# Recognition of an Asgard Gar1 Protein by a Nanobody

The target was Gar1, a protein of the H/ACA RNA-protein complex, from the Asgard group of archaea. The sequence used may represent a single domain.

Target sequence: MNLRRLGKVLHVSKTGSIILRTQKIPGIGTSVVDKSLDRIGTVSDVFGPVTHPYVAVSPANNVDTDRLVNRVLYLYEG

The binder was a nanobody (VHH), numbered here sequentially along its chain.

Starting sequence: QVQLVESGGGLVQPGRSLRLSCAASGYTVSKKPLAWYRQAPGKQRELVASIINEREINYADSVKGRFTISRDNGKNTVYLQMNSLKPEDTAVYYCNVDVKQYWGQGTQVTVSS

The predicted pose of the binder on its target:
Amino acid sequence: MNLRRLGKVLHVSKTGSIILRTQKIPGIGTSVVDKSLDRIGTVSDVFGPVTHPYVAVSPANNVDTDRLVNRVLYLYEG
Amino acid sequence: QVQLVESGGGLVQPGRSLRLSCAASGYTVSKKPLAWYRQAPGKQRELVASIINEREINYADSVKGRFTISRDNGKNTVYLQMNSLKPEDTAVYYCNVDVKQYWGQGTQVTVSS
Repeated sequence: MNLRRLGKVLHVSKTGSIILRTQKIPGIGTSVVDKSLDRIGTVSDVFGPVTHPYVAVSPANNVDTDRLVNRVLYLYEG
Repeated sequence: QVQLVESGGGLVQPGRSLRLSCAASGYTVSKKPLAWYRQAPGKQRELVASIINEREINYADSVKGRFTISRDNGKNTVYLQMNSLKPEDTAVYYCNVDVKQYWGQGTQVTVSS
């Protein structure tokens, strides 16, 4: 079971959610990790146009979300 | 029962090379996230290298250009080739499979003049 590439972090929302654009819609509740295999959080929402969906990731405790902007995140479905 | 057995550690002089091996049993490493971590005395365990997926590999900045992670699916084994070793690389090295799910017991690498 490989990690599936979710996308690059665009920004952090006012509520602290990590916002990415993706081509393949993930399941709500799916775990998200970074390239260092550290847990980042979970998929909390999918929104926006069907052709250009956006994904919100609810960060785990103690995650420094500002450092994630422009980083690639991955889905762990394990 | 999943087992990960690291080998290849030892005492070496600076500038020398070592190759660490991690043989897996009870679990197939193909198409799995794979990593090597290390922990020096008094420090937190840190990522050294990871195979994220079929095409994406990540290295800590301190080892880029010197260390290479690889796997041999036929032998169900993960490797870490460590070239140009420095005293700062002294640590226990741990094999990890499946995003921190399975760990080996570690192998000591000591780089000392």

The site comprised the target's N-terminal residues M1, N2 and L3, a loop running through K35, S36, L37 and D38, and the strand residues R5, Y74 and Y76. It offered exposed backbone for hydrogen bonding alongside aliphatic, aromatic and charged side chains. The starting nanobody met it with all three complementarity-determining regions (CDRs) and part of its framework.

All structures and binding outcomes described here were predicted by computation, and none came from an assay. Each variant was compared with its parent sequence, the best design up to that point.

## 1. P33V

The predicted affinity of the P33V variant was down on that of the parent sequence. P33, in the binder's CDR1, had packed against target L3, whereas the valine variant could not be placed on the target with confidence. Valine is also nonpolar but does not restrain the backbone as proline does, so the ring may have shaped the loop as well as supplying a contact.

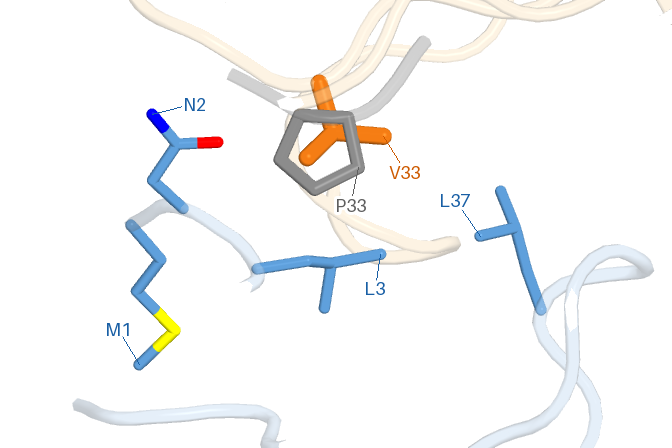
P33V is shown near target M1, N2, L3 and L37, with the old side chain gray, the new one orange and the target's residues blue. The close-ups each come from a single predicted structure, whose polar contacts are dashed; the text follows the consensus of the predictions, so the two can differ.

## 2. S50R

After S50R, the modelled affinity for the target was lower. The binder's S50, in CDR2, had hydrogen-bonded to the backbone of target K35 and packed against L37. With arginine, no reliable binding arrangement emerged. A small hydroxyl can reach a main chain at close quarters, where a long, charged side chain was probably hard to accommodate.

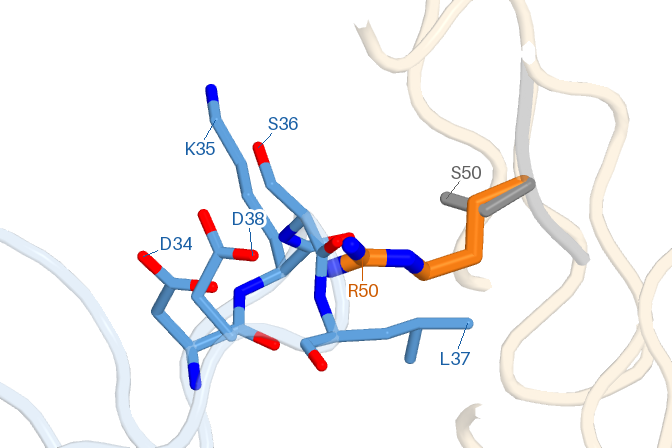
The S50R variant is laid onto the parent's pose, beside the target loop from D34 to D38.

## 3. L34E

The sequence containing L34E was predicted to bind more loosely. L34, in the binder's CDR1, had no lasting contact with the target, yet the glutamate variant lacked a well-defined pose. The contacts did not explain the loss. This position commonly faces the core of a nanobody, where a charge could unsettle the fold.

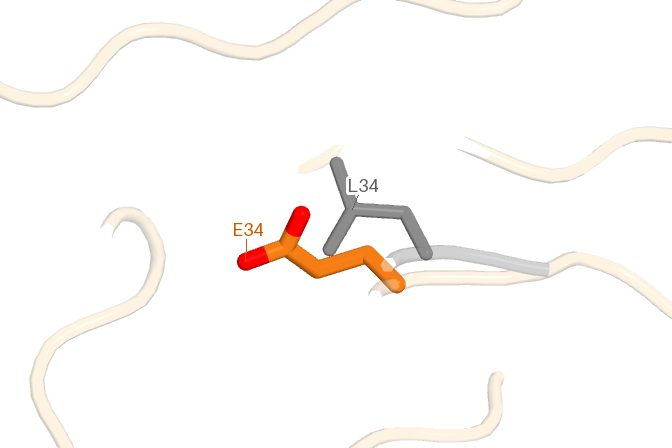
L34E is shown with no target residue close enough to be drawn.

## 4. K31R

Swapping in K31R was expected to leave the nanobody about as good a binder as before. K31, in CDR1, had formed backbone-to-backbone hydrogen bonds with target M1 and N2. Arginine only grazed those residues, while binder D98 gained a hydrogen bond to N2, which may have compensated. The parent sequence kept its lysine.

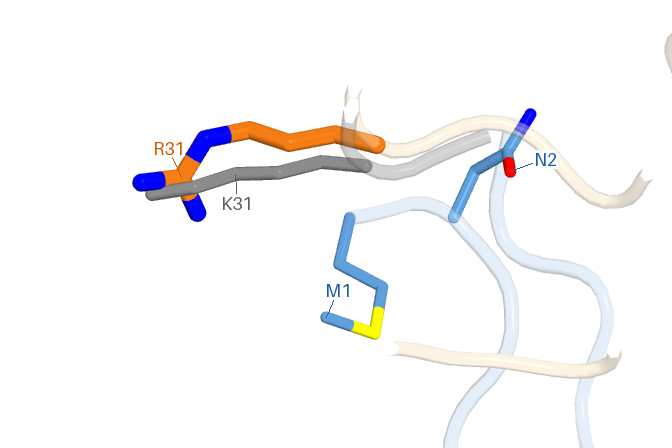
K31R is shown beside target M1 and N2.

## 5. I57T

For the I57T variant, the computed result was a gain in binding over the parent sequence. Neither isoleucine nor threonine at this CDR2 position made a steady contact with the target, so the interface offered no direct explanation. Threonine retains the β-branching that suits a strand while being more polar, and it may have influenced how the binder's neighboring E56 and N58 were presented. I57T was carried forward.

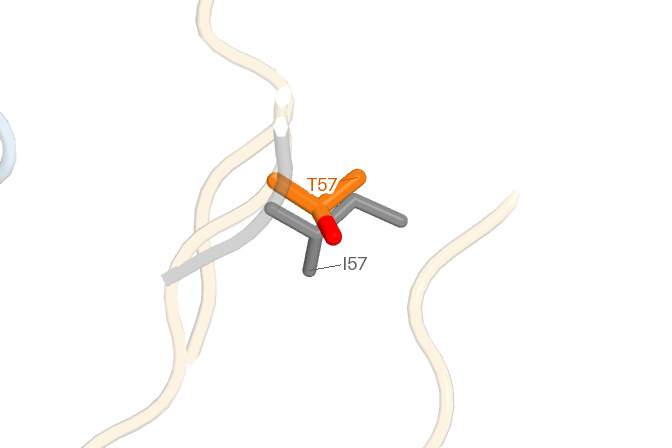
I57T is shown with no target residue within drawing range.

## 6. E54G

The predicted effect of E54G on binding was strongly unfavorable. E54, in the binder's CDR2, had not engaged the target consistently, but with glycine the position of the whole nanobody became uncertain. No lost side-chain contact accounted for this. Glycine allows many more backbone conformations and may have loosened a loop whose other residues did touch the target.

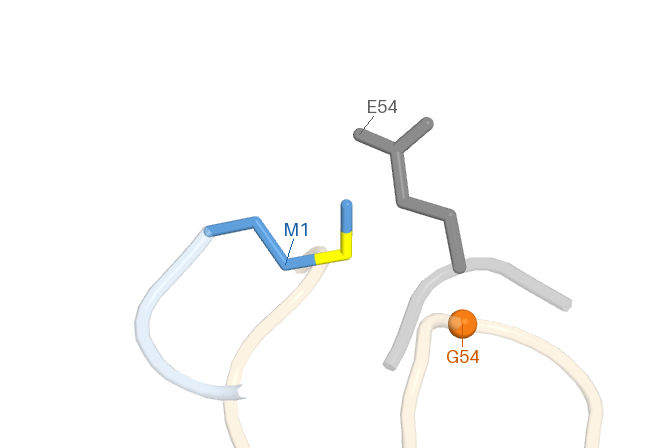
E54G is shown with target M1 nearby.

## 7. N58T

With N58T, the predicted affinity went down. The binder's N58, in CDR2, had both packed against target K35 and hydrogen-bonded to its backbone. Threonine preserved the packing but not the bond. Its hydroxyl lies closer to the main chain than the amide of asparagine does, and probably could not reach the same partner.

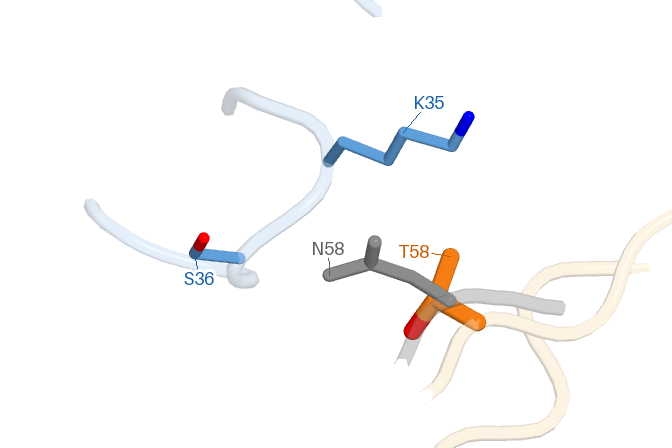
N58T is shown against target K35 and S36.

## 8. N53L

After N53L, the computed affinity was lower. In this parent sequence, N53 of CDR2 only brushed target L3 and Y74, and leucine packed against both. Elsewhere, binder K32 gained a hydrogen bond to the backbone of target M1, and binder D98 gained packing on M1 and a backbone hydrogen bond to Y76, while binder V99 lost its contact with L3. The added contacts did not translate into an advantage, suggesting that a polar amide suited this position better than extra nonpolar surface.

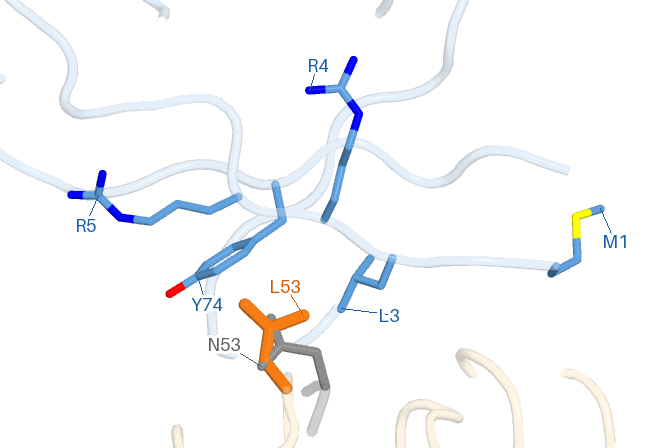
N53L is shown among target M1, L3, R4, R5 and Y74.

## 9. E56Y

The sequence containing E56Y was predicted to bind far more loosely. The binder's E56, in CDR2, had packed against target Y74 and formed a hydrogen bond with it. The tyrosine variant yielded no dependable model of the complex. A carboxylate is a good acceptor for a phenolic hydroxyl, and a rigid, neutral ring apparently could not stand in for it, despite carrying a hydroxyl of its own.

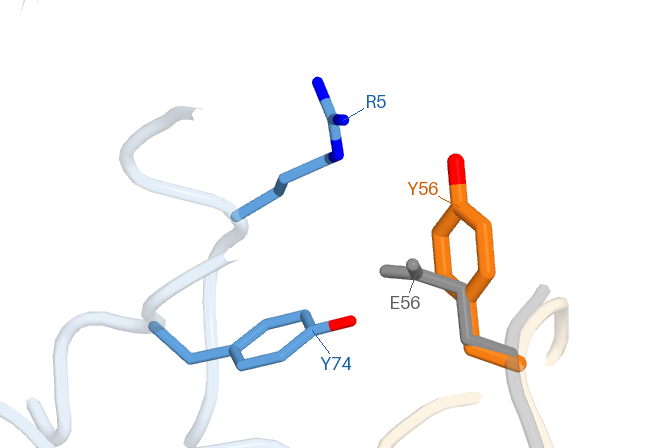
The E56Y variant is superimposed on the parent's pose, near target R5 and Y74.

## 10. D98Y

Swapping in D98Y was expected to make the nanobody a much weaker binder. D98, in CDR3, had hydrogen-bonded to target Y76 and packed against it. With tyrosine, the binding mode was left unresolved. As at position 56, an acidic partner of a target tyrosine had been exchanged for an aromatic ring, and the lost charge, the added bulk or both may have been responsible.

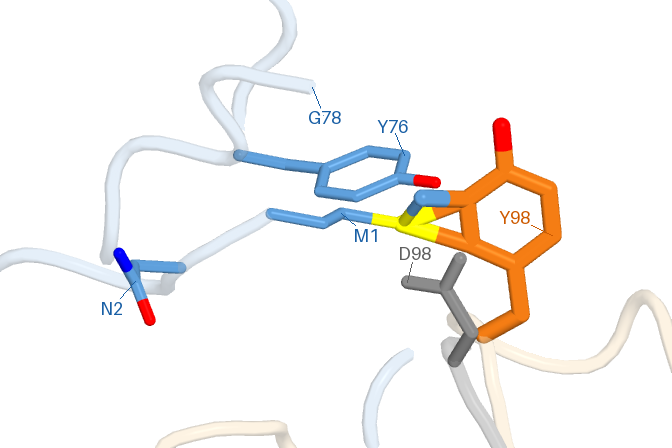
D98Y is shown with target M1, N2, Y76 and G78.

## 11. E56L

For the E56L variant, the modelled result was a large loss of binding relative to the parent sequence. Leucine could in principle pack against target Y74, as the binder's glutamate had, but its side chain cannot hydrogen-bond. No trustworthy pose was found. Since leucine is much smaller than tyrosine, bulk alone seemed an unlikely explanation for the sensitivity of this position.

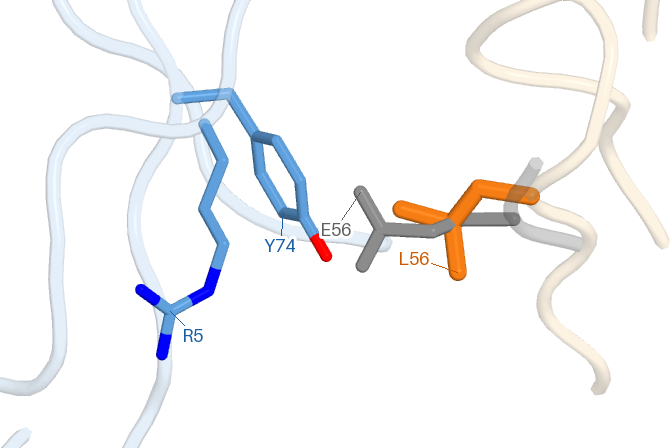
E56L is shown beside target R5 and Y74.

## 12. E56M

The predicted effect of E56M on binding was strongly unfavorable. Methionine approximates the length and flexibility of glutamate, yet this variant also had no convincing placement on the target. Aromatic, branched and flexible replacements had all fared similarly. The simplest inference was that the binder depended on the E56 carboxylate and its hydrogen bond to target Y74.

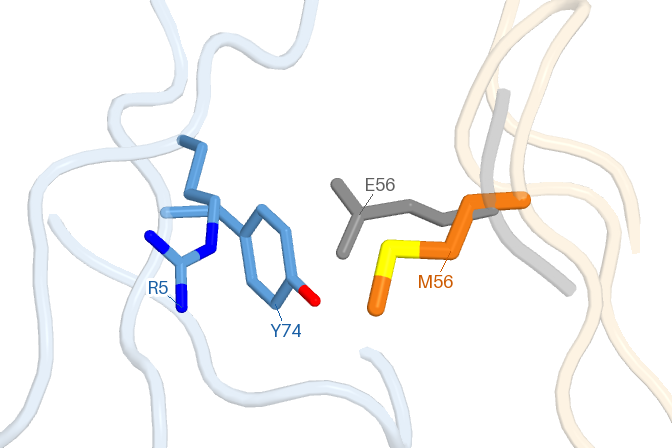
The E56M variant is overlaid on the parent's pose, with target R5 and Y74 drawn.

## 13. I52L

With I52L, the predicted affinity went up. The binder's I52, in CDR2, had packed against target L3, K35 and Y74. Leucine kept these contacts and added a backbone-to-backbone hydrogen bond with L3, although binder V99 ceased to pack on that residue. Moving the branch point one carbon outward may have let the two main chains approach while preserving the nonpolar fit. I52L joined I57T in the parent sequence.

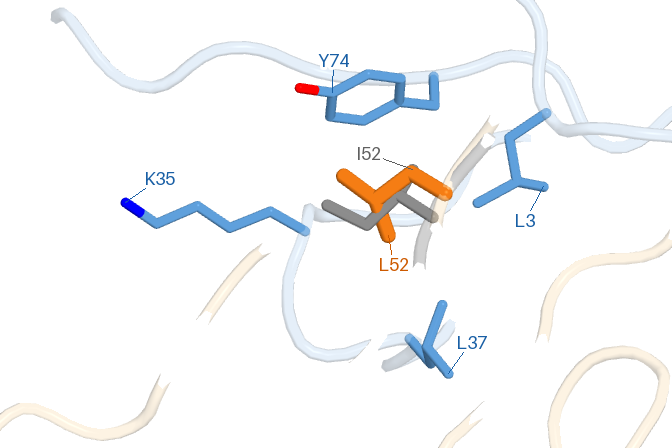
I52L is shown among target L3, K35, L37 and Y74.

## 14. V99L

After V99L, the modelled affinity was lower. V99, in the binder's CDR3, had packed against target L37 and Y76, and leucine touched the same pair. Binder S50 gained packing on L37, while binder P33 lost its contact with N2. These shifts did not clearly explain the outcome, though the larger side chain may have disturbed the seating of the neighboring loops.

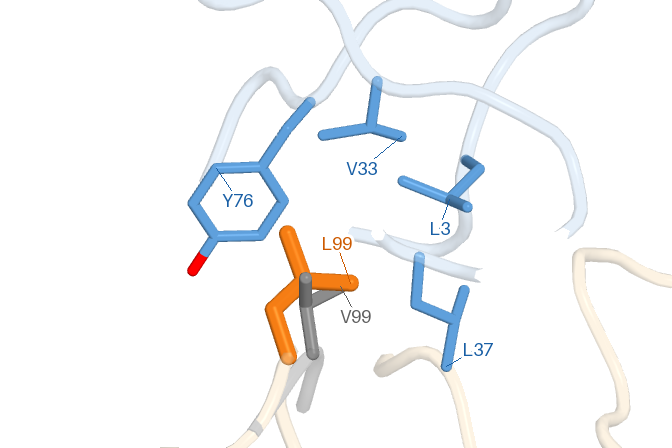
V99L is shown near target L3, V33, L37 and Y76.

## 15. Q101R

The sequence containing Q101R was predicted to bind more tightly. Q101, in the binder's CDR3, had made only glancing contact with target Y76, and arginine made no persistent contact at all. The gain therefore had no evident source at the interface, although an effect on loop conformation or long-range electrostatics was possible. Q101R was retained alongside I52L and I57T.

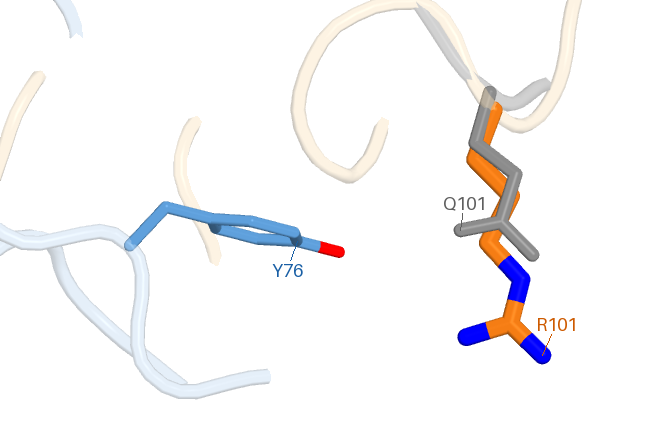
Q101R is shown with target Y76.

## 16. N53A

Swapping in N53A was expected to leave a far weaker binder. In this parent sequence, N53 packed against target N2 and hydrogen-bonded to the backbone of L3, whereas alanine scarcely reached L3. Binder K31 and K32 also lost their backbone hydrogen bonds to N2, and binder L52 lost its bond to L3. New contacts from binder L52 to target L37 and from binder D98 to target N2 did not make up the difference. Taken with N53L, this suggested that the amide helped align the target's N-terminal segment in a way that neither nonpolar residue could.

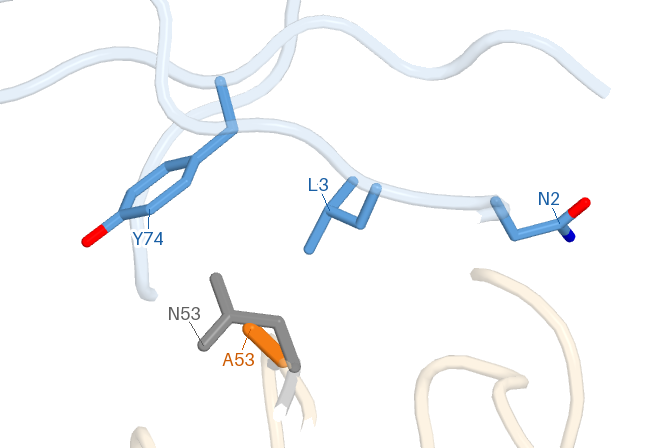
N53A is shown beside target N2, L3 and Y74.

## 17. V99L

For V99L, now in a parent sequence carrying Q101R, the computed result was a loss of binding. Leucine kept the valine's contacts with target L37 and Y76 and also reached L3, while binder L52 gained packing on L37. Leucine thus fared worse in both backgrounds, even with broader packing here, which suggested that the compact shape of valine fitted better.

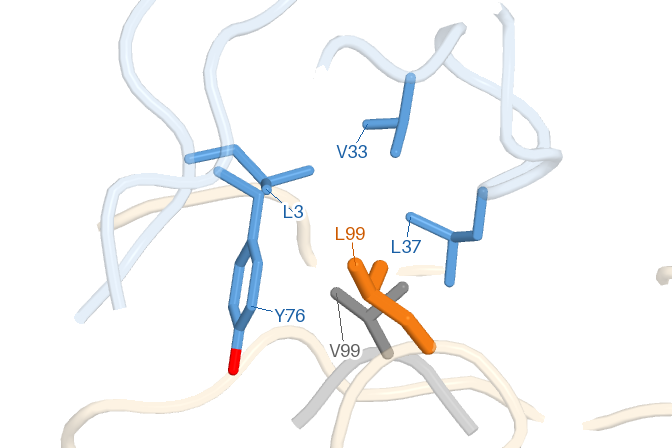
V99L is shown in the Q101R background, with target L3, V33, L37 and Y76.

## The resulting design

The best design carried I52L/I57T/Q101R. It was predicted to bind far better than the starting nanobody, although confidence in its modelled interface was only moderate.

Final sequence: QVQLVESGGGLVQPGRSLRLSCAASGYTVSKKPLAWYRQAPGKQRELVASILNERETNYADSVKGRFTISRDNGKNTVYLQMNSLKPEDTAVYYCNVDVKRYWGQGTQVTVSS

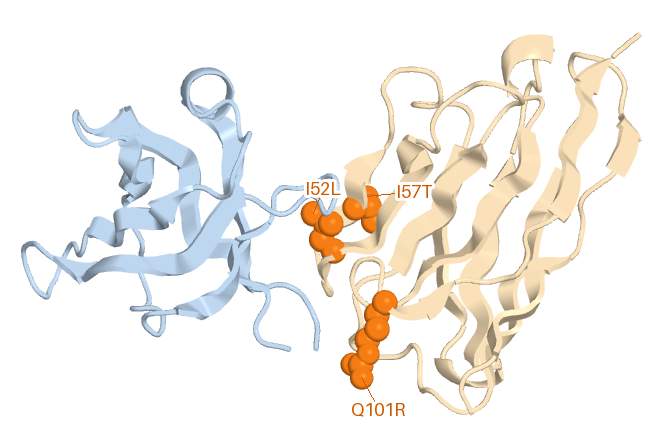
The whole final complex is shown with the target pale blue, the binder pale orange and the side chains that differ from the start as orange spheres.

## What the target wants from a binder

The predictions favored a binder that hydrogen-bonded to the target's exposed backbone. Binder K31 and K32 engaged target N2 through the main chain, L52 and N53 bonded to the backbone of L3, and S50 and N58 to that of K35. Serine at 50 and asparagine at 53 and 58 outperformed the replacements tried, whereas position 31 accepted either lysine or arginine.

Each of the site's tyrosines was paired with an acidic side chain, target Y74 with binder E56 and target Y76 with binder D98. Packing favored modest, well-shaped nonpolar residues: proline at 33 against target N2 and L3, leucine at 52 against L3, K35 and Y74, and valine at 99 against L37 and Y76. Binder K100 formed a salt bridge with target D38 and framework L47 packed on S36, though neither was varied. Threonine at 57 and arginine at 101 were favored without steady contacts.

The predictions argued most strongly against removing the carboxylate at 56, placing tyrosine at 98, trimming N53 to alanine or introducing glycine at 54. They also disfavored larger side chains at 50 and 99 and an acidic residue at 34. Added nonpolar contact was no guarantee of tighter predicted binding, and positions that made no steady contact with the target could still matter.